Target, a DUF3870 domain-containing protein from Eubacteriales (possibly one domain of it): MGYLEKNDYVLVSGFAQTPKGTPLNEMYKHIGVQLLVDRKSNRIIKSDFSVISSLTKEVLQDLVQGYCIDEPFGNLENKIKKHMSIPSLGAVLQAIKSAIDRYKDTFKVL

Starting binder, a 113-residue nanobody: QVQLVESGGGLVQPGRSLRLSCAASGYTVSSYANAWYRQAPGKQRELVASINALGSTYYADSVKGRFTISRDNGKNTVYLQMNSLKPEDTAVYYCNVFRGNYWGQGTQVTVSS

This is the structural model for those sequences.
């Protein structure tokens, strides 16, 4: 709980439907993304992903860490695409975008 | 299906007031950021005011202190109260949600002697 007591951090979630007709969709209908965002800097501090592989999760966490939400989403999208090729990548990107949009709708005035 | 319907525009003299309304359907106004934009002839559409889900507001410098954005959650409606109107405020005013994904049809505001 140290994050919330000492900092202006907020948690936002985003979800996207996994590709239908795949083994992943049979196990999980949606991919979830949790972003802990610093309201002072608009940067992602920590993240979590509802992906099966801990390696996939760790790589995603590393790629999104420090991303400034004020930047065009395409910058983050391109960075992730440069370092990953997985079947669910589209759903992951959509879920990240959804979480970012929730943050903006709730906490930003611009 | 998201719908936004603006009303309340018109022709007024400088120094007068108008209140614009944006009746929303297909979403809950209190759960998202809502905004008013305006577009004068030959100019780019510009952000005038916004209100986020927490109720925090933003105003462009040109309208700060004269315009007030608000919402009535019971009527699912967003308002723009425009006081001390100037000829420079003449524009088509649009309400907007989902950061540009949905726009109303616009309502004309004309401030002229």
């Amino acid at each position: 709980m140290g994050y919330l007591e000492k900092n202006d951090y907020v948690l936002v979630s985003g979800f996207a439907q996994t590709p239908k007709g795949t083994p992943l969709n049979e196990m999980y209908k949606h991919i979830g993304v949790q972003l802990l965002v610093d309201r002072k800097s608009n940067r992602i501090i920590k993240s979590d992903f509802s992906v099966i592989s801990s390696l996939t999760k760790e790589v995603l966490q590393d790629l999104v860490q420090g991303y400034c939400i004020d930047e065009p989403f395409g910058n983050l999208e391109n960075k992730i695409k440069k370092h990953m090729s997985i079947p669910s990548l589209g759903a992951v990107l959509q879920a990240i975008k959804s979480a970012i949009d929730r943050y903006k709708d709730t906490f930003k005035v611009l | 299906q998201v719908q936004l319907v603006e009303s309340g525009g018109g022709l007024v003299q400088p120094g007068r007031s108008l209140r614009l309304s944006c009746a929303a359907s297909g979403y809950t106004v209190s759960s998202y950021a809502n905004a008013w934009y305006r577009q004068a002839p030959g100019k780019q559409r510009e952000l005038v005011a916004s209100i986020n889900a927490l109720g925090s507001t933003y105003y462009a410098d040109s309208v700060k202190g004269r315009f007030t954005i608000s919402r009535d959650n019971g009527k699912n409606t967003v308002y723009l109260q425009m006081n001390s109107l100037k000829p420079e405020d003449t524009a088509v005013y649009y309400c907007n949600v989902f950061r540009g994904n949905y726009w109303g049809q616009g309502t004309q505001v004309t401030v002229s002697s």

The site lay at the C-terminal end of the target sequence, where a helix bearing D101 and K104 to F107 ran into a loop of K108, V109 and L110. Numbering is sequential along each chain rather than by an antibody scheme, and residues from 101 onward are always the target's here. No binder was made or assayed, so all structures and binding effects are predictions.

Initially, the binder's CDR1 lay against R102 and D105, CDR2 followed the target from D105 to L110, and R99 in CDR3 reached K104, D105 and L110. Each round introduced one mutation into the incumbent, the best design so far.

## Round 1: S50Q

Relative to the starting design, S50Q was predicted to disfavor complex formation. The binder's S50, in CDR2, had hydrogen-bonded to the backbone of V109, whereas the variant could not be placed reliably. Glutamine may have been too long to reproduce that short-range bond.

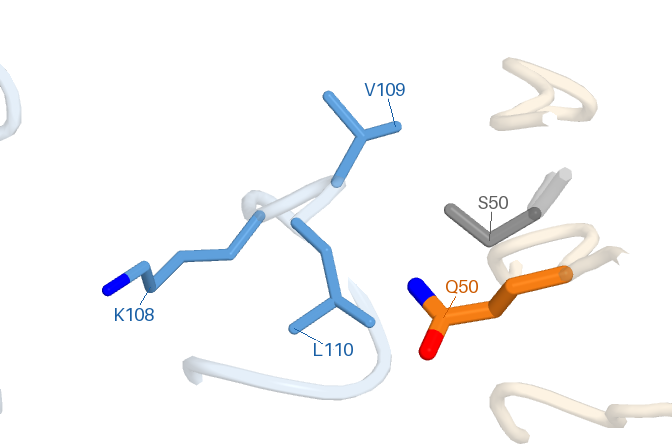
S50Q near target K108, V109 and L110, with the old side chain gray, the new one orange and target residues blue. Throughout, dashed lines are the polar contacts of just the one model drawn; some don't hold up in repeat predictions, and the text doesn't count them.

## Round 2: A33P

With A33P, predicted binding deteriorated. The binder's A33, in CDR1, had rested against D105, and the proline variant yielded no trustworthy complex. Proline restricts the backbone and removes its amide hydrogen, either of which might have disturbed this loop.

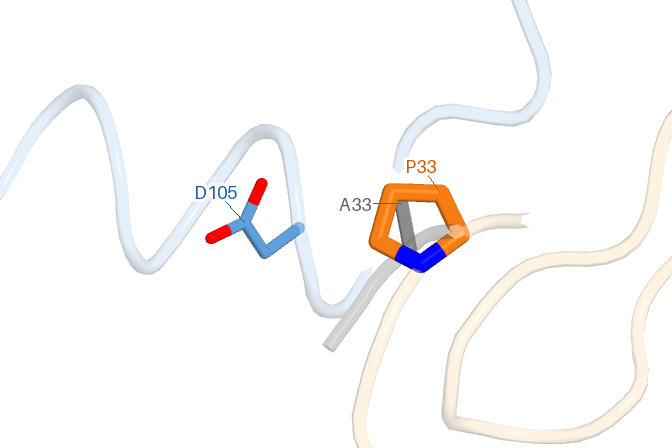
A33P beside target D105.

## Round 3: A53H

Carrying A53H, the binder was impaired in modelled binding. Its A53, in CDR2, had touched T106 and shared a backbone-to-backbone hydrogen bond with D105. The variant's placement was uncertain, but an imidazole ring was plausibly too bulky for so close an approach.

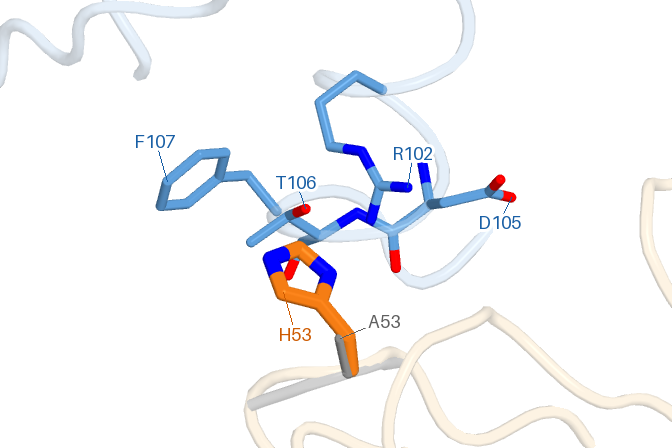
A53H, laid onto the earlier design's pose, with target R102, D105, T106 and F107.

## Round 4: S31A

The S31A variant was predicted to be the stronger binder and became the incumbent. This CDR1 position hydrogen-bonded to R102 through its backbone both before and after, so the bond did not need the serine hydroxyl. The contacts did not explain the gain.

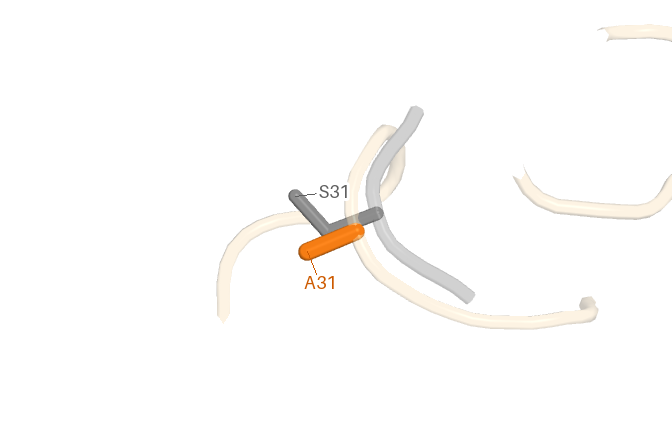
S31A, with no target residue close enough to be drawn.

## Round 5: Y32R

The Y32R variant's affinity was estimated to be higher than the incumbent's, and the mutation was carried forward with S31A. In CDR1, tyrosine had lain against D105; arginine kept that contact and added a salt bridge, a likely source of the gain. The binder's N52 also reached V109, and its F98 met V109 and L110, while the backbone bond from A31 to R102 was lost.

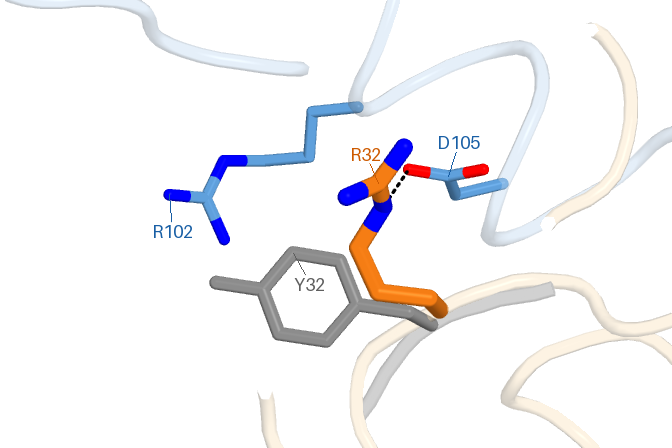
Y32R with target R102 and D105.

## Round 6: Y58T

The predicted interaction suffered greatly with Y58T. The binder's Y58, in CDR2, had covered the hydrophobic V109 and L110, and no dependable pose emerged without it. Threonine was probably too short to replace the ring's broad surface.

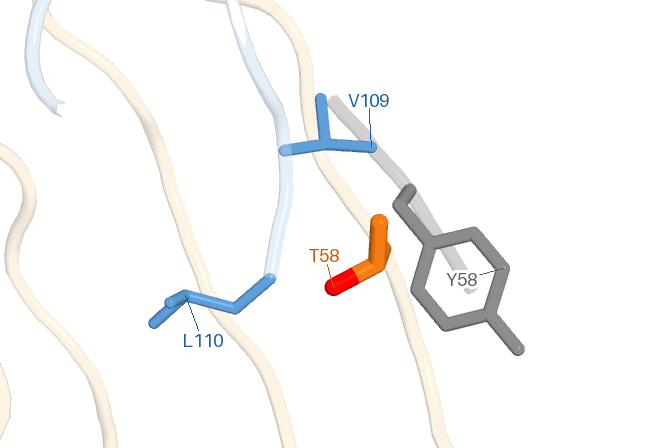
Y58T with target V109 and L110.

## Round 7: A33D

Relative to the incumbent, A33D was computed to strongly disfavor complex formation. By now the binder's A33 both touched D105 and hydrogen-bonded to it through the backbone. The variant's binding mode was unresolved, but a carboxylate placed beside D105 would be expected to repel it.

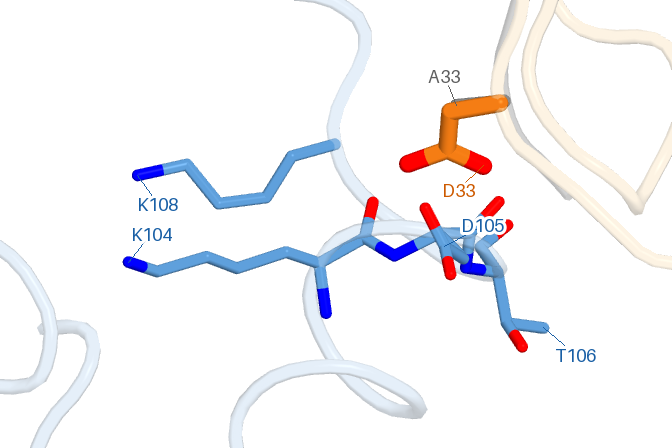
A33D, laid onto the earlier design's pose, with target K104, D105, T106 and K108.

## Round 8: F98Y

For F98Y, the prediction was that binding deteriorated. The binder's F98, in CDR3, had packed against V109 and L110, whereas tyrosine only grazed D105 and L110. The backbone bond from A33 to D105 also disappeared. The added hydroxyl may have kept the ring from settling onto the nonpolar patch.

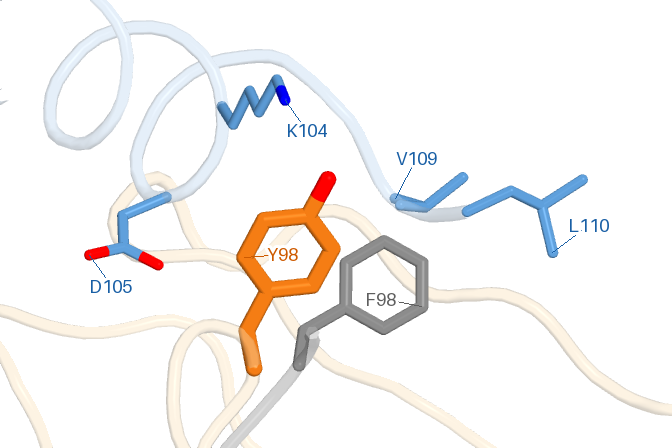
F98Y with target K104, D105, V109 and L110.

## Round 9: R32E

Carrying R32E, the binder was severely impaired in predicted binding. Arginine had lain against D105 and formed a salt bridge with it, while the glutamate variant gave no credible complex. Reversing the charge presumably turned attraction into repulsion.

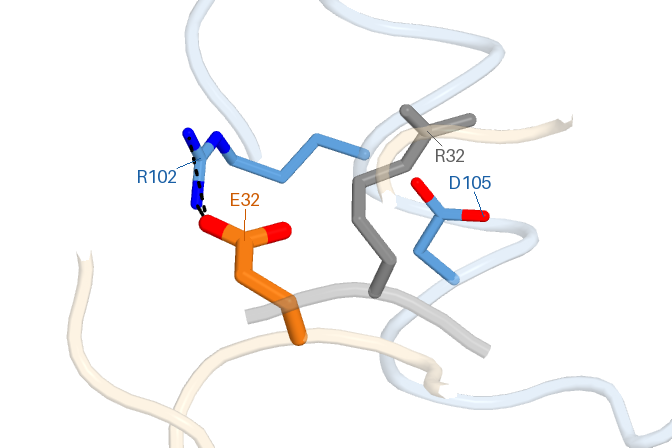
R32E with target R102 and D105.

## Round 10: N52T

The N52T variant was modelled as a weaker binder than the incumbent. Like asparagine, threonine at this CDR2 position hydrogen-bonded to the backbone of T106 and touched T106 and V109. The unchanged contacts left the decline unexplained.

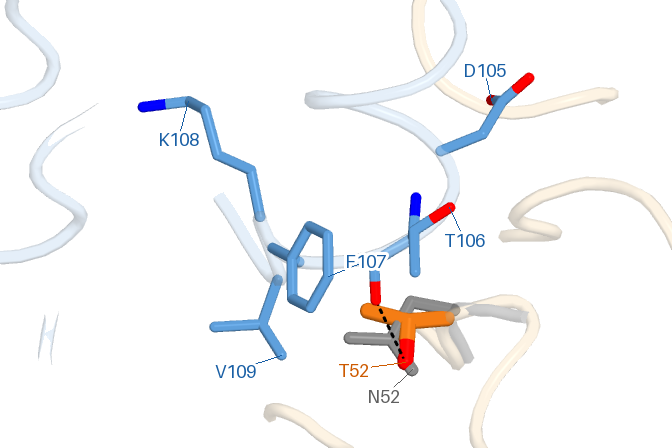
N52T with target D105 through V109.

## Round 11: N52S

The N52S variant's affinity was estimated to be far lower than the incumbent's. With no reliable pose, nothing could be identified to replace asparagine's backbone bond and packing at T106 and V109. Serine offers a hydroxyl like threonine but less bulk, suggesting that this position needed to fill space as well as hydrogen-bond.

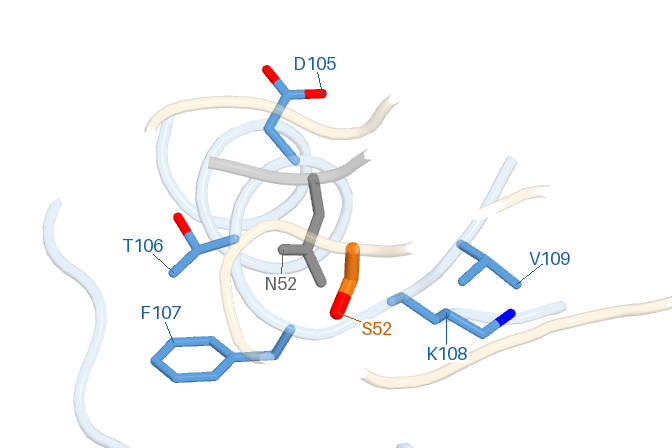
N52S with target D105 through V109.

## Round 12: A33Y

The predicted interaction was essentially unaffected by A33Y, and alanine was retained. Tyrosine preserved the contact and backbone bond with D105, reached K108 and V109, and hydrogen-bonded to the V109 backbone. However, the binder's R32 lost its packing against D105, and N52 and F98 lost theirs against V109. There was room for a ring, but its gains seemed to be offset by its neighbors' losses.

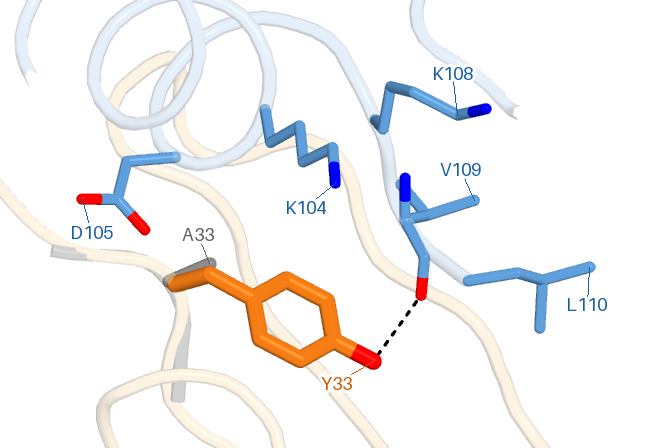
A33Y with target K104, D105, K108, V109 and L110.

## Round 13: S50I

Relative to the incumbent, S50I was predicted to disfavor complex formation. Isoleucine exchanged serine's bond to the V109 backbone for nonpolar contact with V109 and L110. The binder's N52 gained a bond to the K108 backbone but stopped packing against T106 and V109, and F98 also left V109. Together with S50Q, this suggested that a small hydrogen-bonding side chain suited the position.

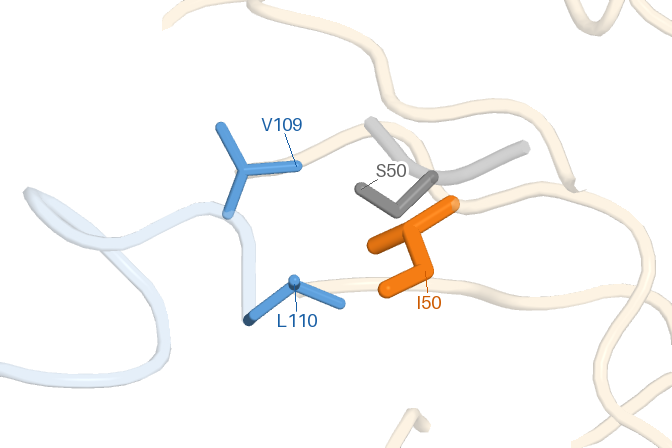
S50I with target V109 and L110.

## Round 14: R32N

With R32N, computed binding deteriorated. Asparagine scarcely reached D105, giving up arginine's packing and salt bridge, and the backbone bond from the binder's A33 to D105 was lost too. Polarity apparently could not substitute for length and positive charge.

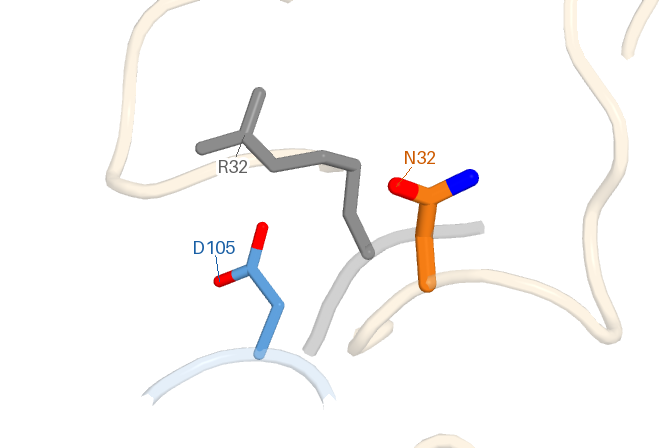
R32N beside target D105.

## Round 15: A53S

Carrying A53S, the binder was greatly improved in predicted binding, and it became the incumbent. Serine kept the backbone-to-backbone bond with D105 and added a side-chain bond to that residue's backbone. A hydroxyl small enough to fit where histidine apparently could not was a plausible cause.

The surrounding contacts shifted as well. The binder's framework residue L47 met L110, F98 traded L110 for K108, and R99 packed against D101. R32 lost its packing against D105 but kept the salt bridge, and A33 lost its backbone bond.

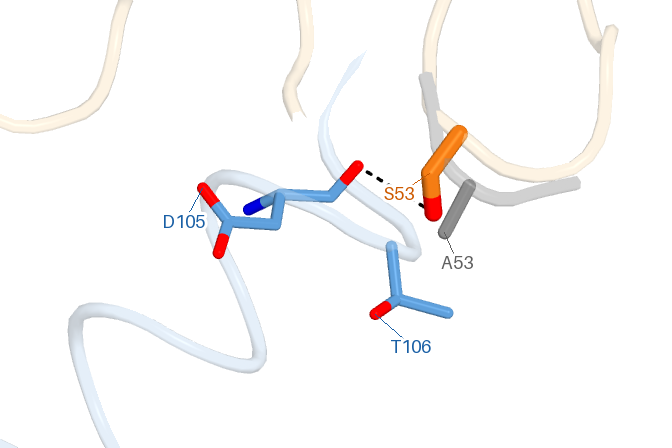
A53S with target D105 and T106.

## Round 16: A33G

The A33G variant was predicted to be a much weaker binder than the new incumbent. Glycine made only marginal contact with D105. The binder's S53 gained a bond to T106 and F98 shifted from K108 to L110, but Y58 lost L110, and R99 came near the like-charged target K97. Since both alanine and tyrosine had been accommodated, the position probably needed a side chain against D105, and glycine may also have loosened the loop.

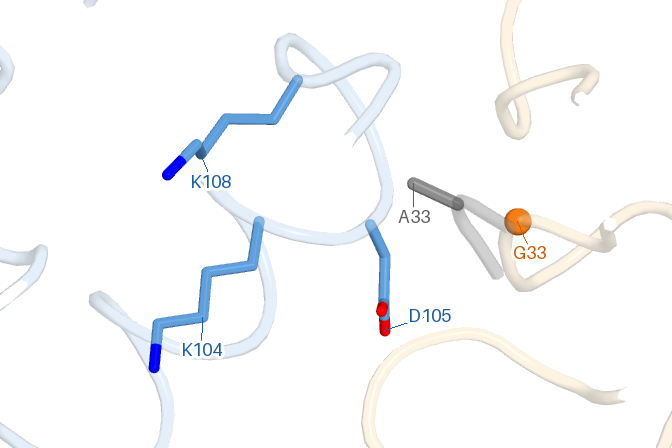
A33G with target K104, D105 and K108.

## Round 17: R99I

The R99I variant's affinity was estimated to be far below the incumbent's. The binder's R99, in CDR3, had lain against D101 and formed salt bridges with D101 and D105. The variant could not be positioned with confidence, consistent with isoleucine having no charge to offer this acidic stretch of helix.

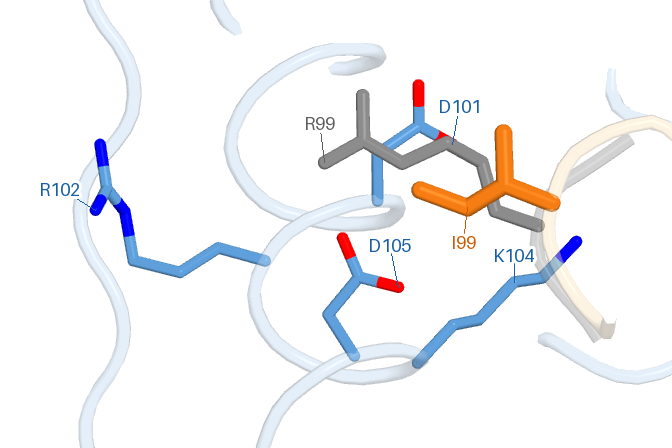
R99I with target D101, R102, K104 and D105.

## Round 18: F98H

The modelled interaction suffered badly with F98H. Phenylalanine had packed against K108 and V109, while histidine met L110 instead. The binder's L47 lost L110, N52 lost V109, and R99 stopped packing against D101. R32 regained packing against D105, and R99 reached K104 and the L110 backbone, evidently without compensating. As with tyrosine, a more polar ring seemed poorly suited to V109.

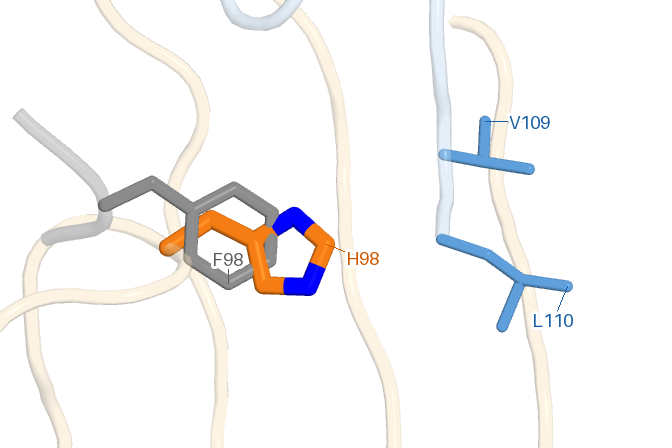
F98H with target V109 and L110, the old binder laid onto the new pose.

## Round 19: R32A

Relative to the incumbent, R32A was predicted to strongly disfavor complex formation. Alanine hardly contacted D105, and the salt bridge was gone. This agreed with the tyrosine, glutamate and asparagine comparisons in pointing to the value of a long, positive side chain.

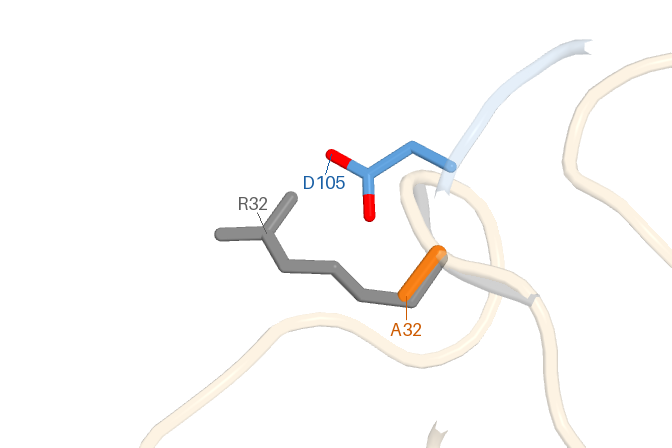
R32A beside target D105.

## The final design and the target's preferences

The best design combined S31A, Y32R and A53S. It was predicted to bind far better than the starting nanobody, although its modelled interface was only moderately confident.

Final sequence: QVQLVESGGGLVQPGRSLRLSCAASGYTVSARANAWYRQAPGKQRELVASINSLGSTYYADSVKGRFTISRDNGKNTVYLQMNSLKPEDTAVYYCNVFRGNYWGQGTQVTVSS

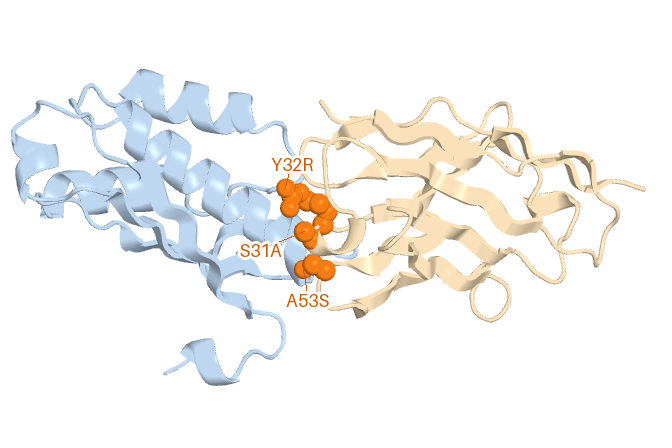
The whole final complex, with the target pale blue, the binder pale orange and the side chains that differ from the start as orange spheres.

On the target's helix, the predictions favored positive charge: binder R32 paired with D105, and R99 with D101 and D105. They also favored small polar residues bonding to the target backbone, namely S53 at D105, N52 at T106 and S50 at V109. Position 33 accepted alanine or tyrosine against D105, and alanine was preferred to serine at 31 for no evident reason.

On the target's loop, the predictions favored aromatic cover, with binder Y58 over V109 and L110, and the nonpolar F98 against K108 and V109. The binder's L47 and L54 added contacts with L110 and with T106 and F107, respectively, but were never varied.

The changes to avoid, according to the predictions, were acidic residues facing D105, loss of either arginine, glycine or proline at 33, bulkier residues at 50 or 53, shorter ones at 52 or 58, and more polar rings at 98.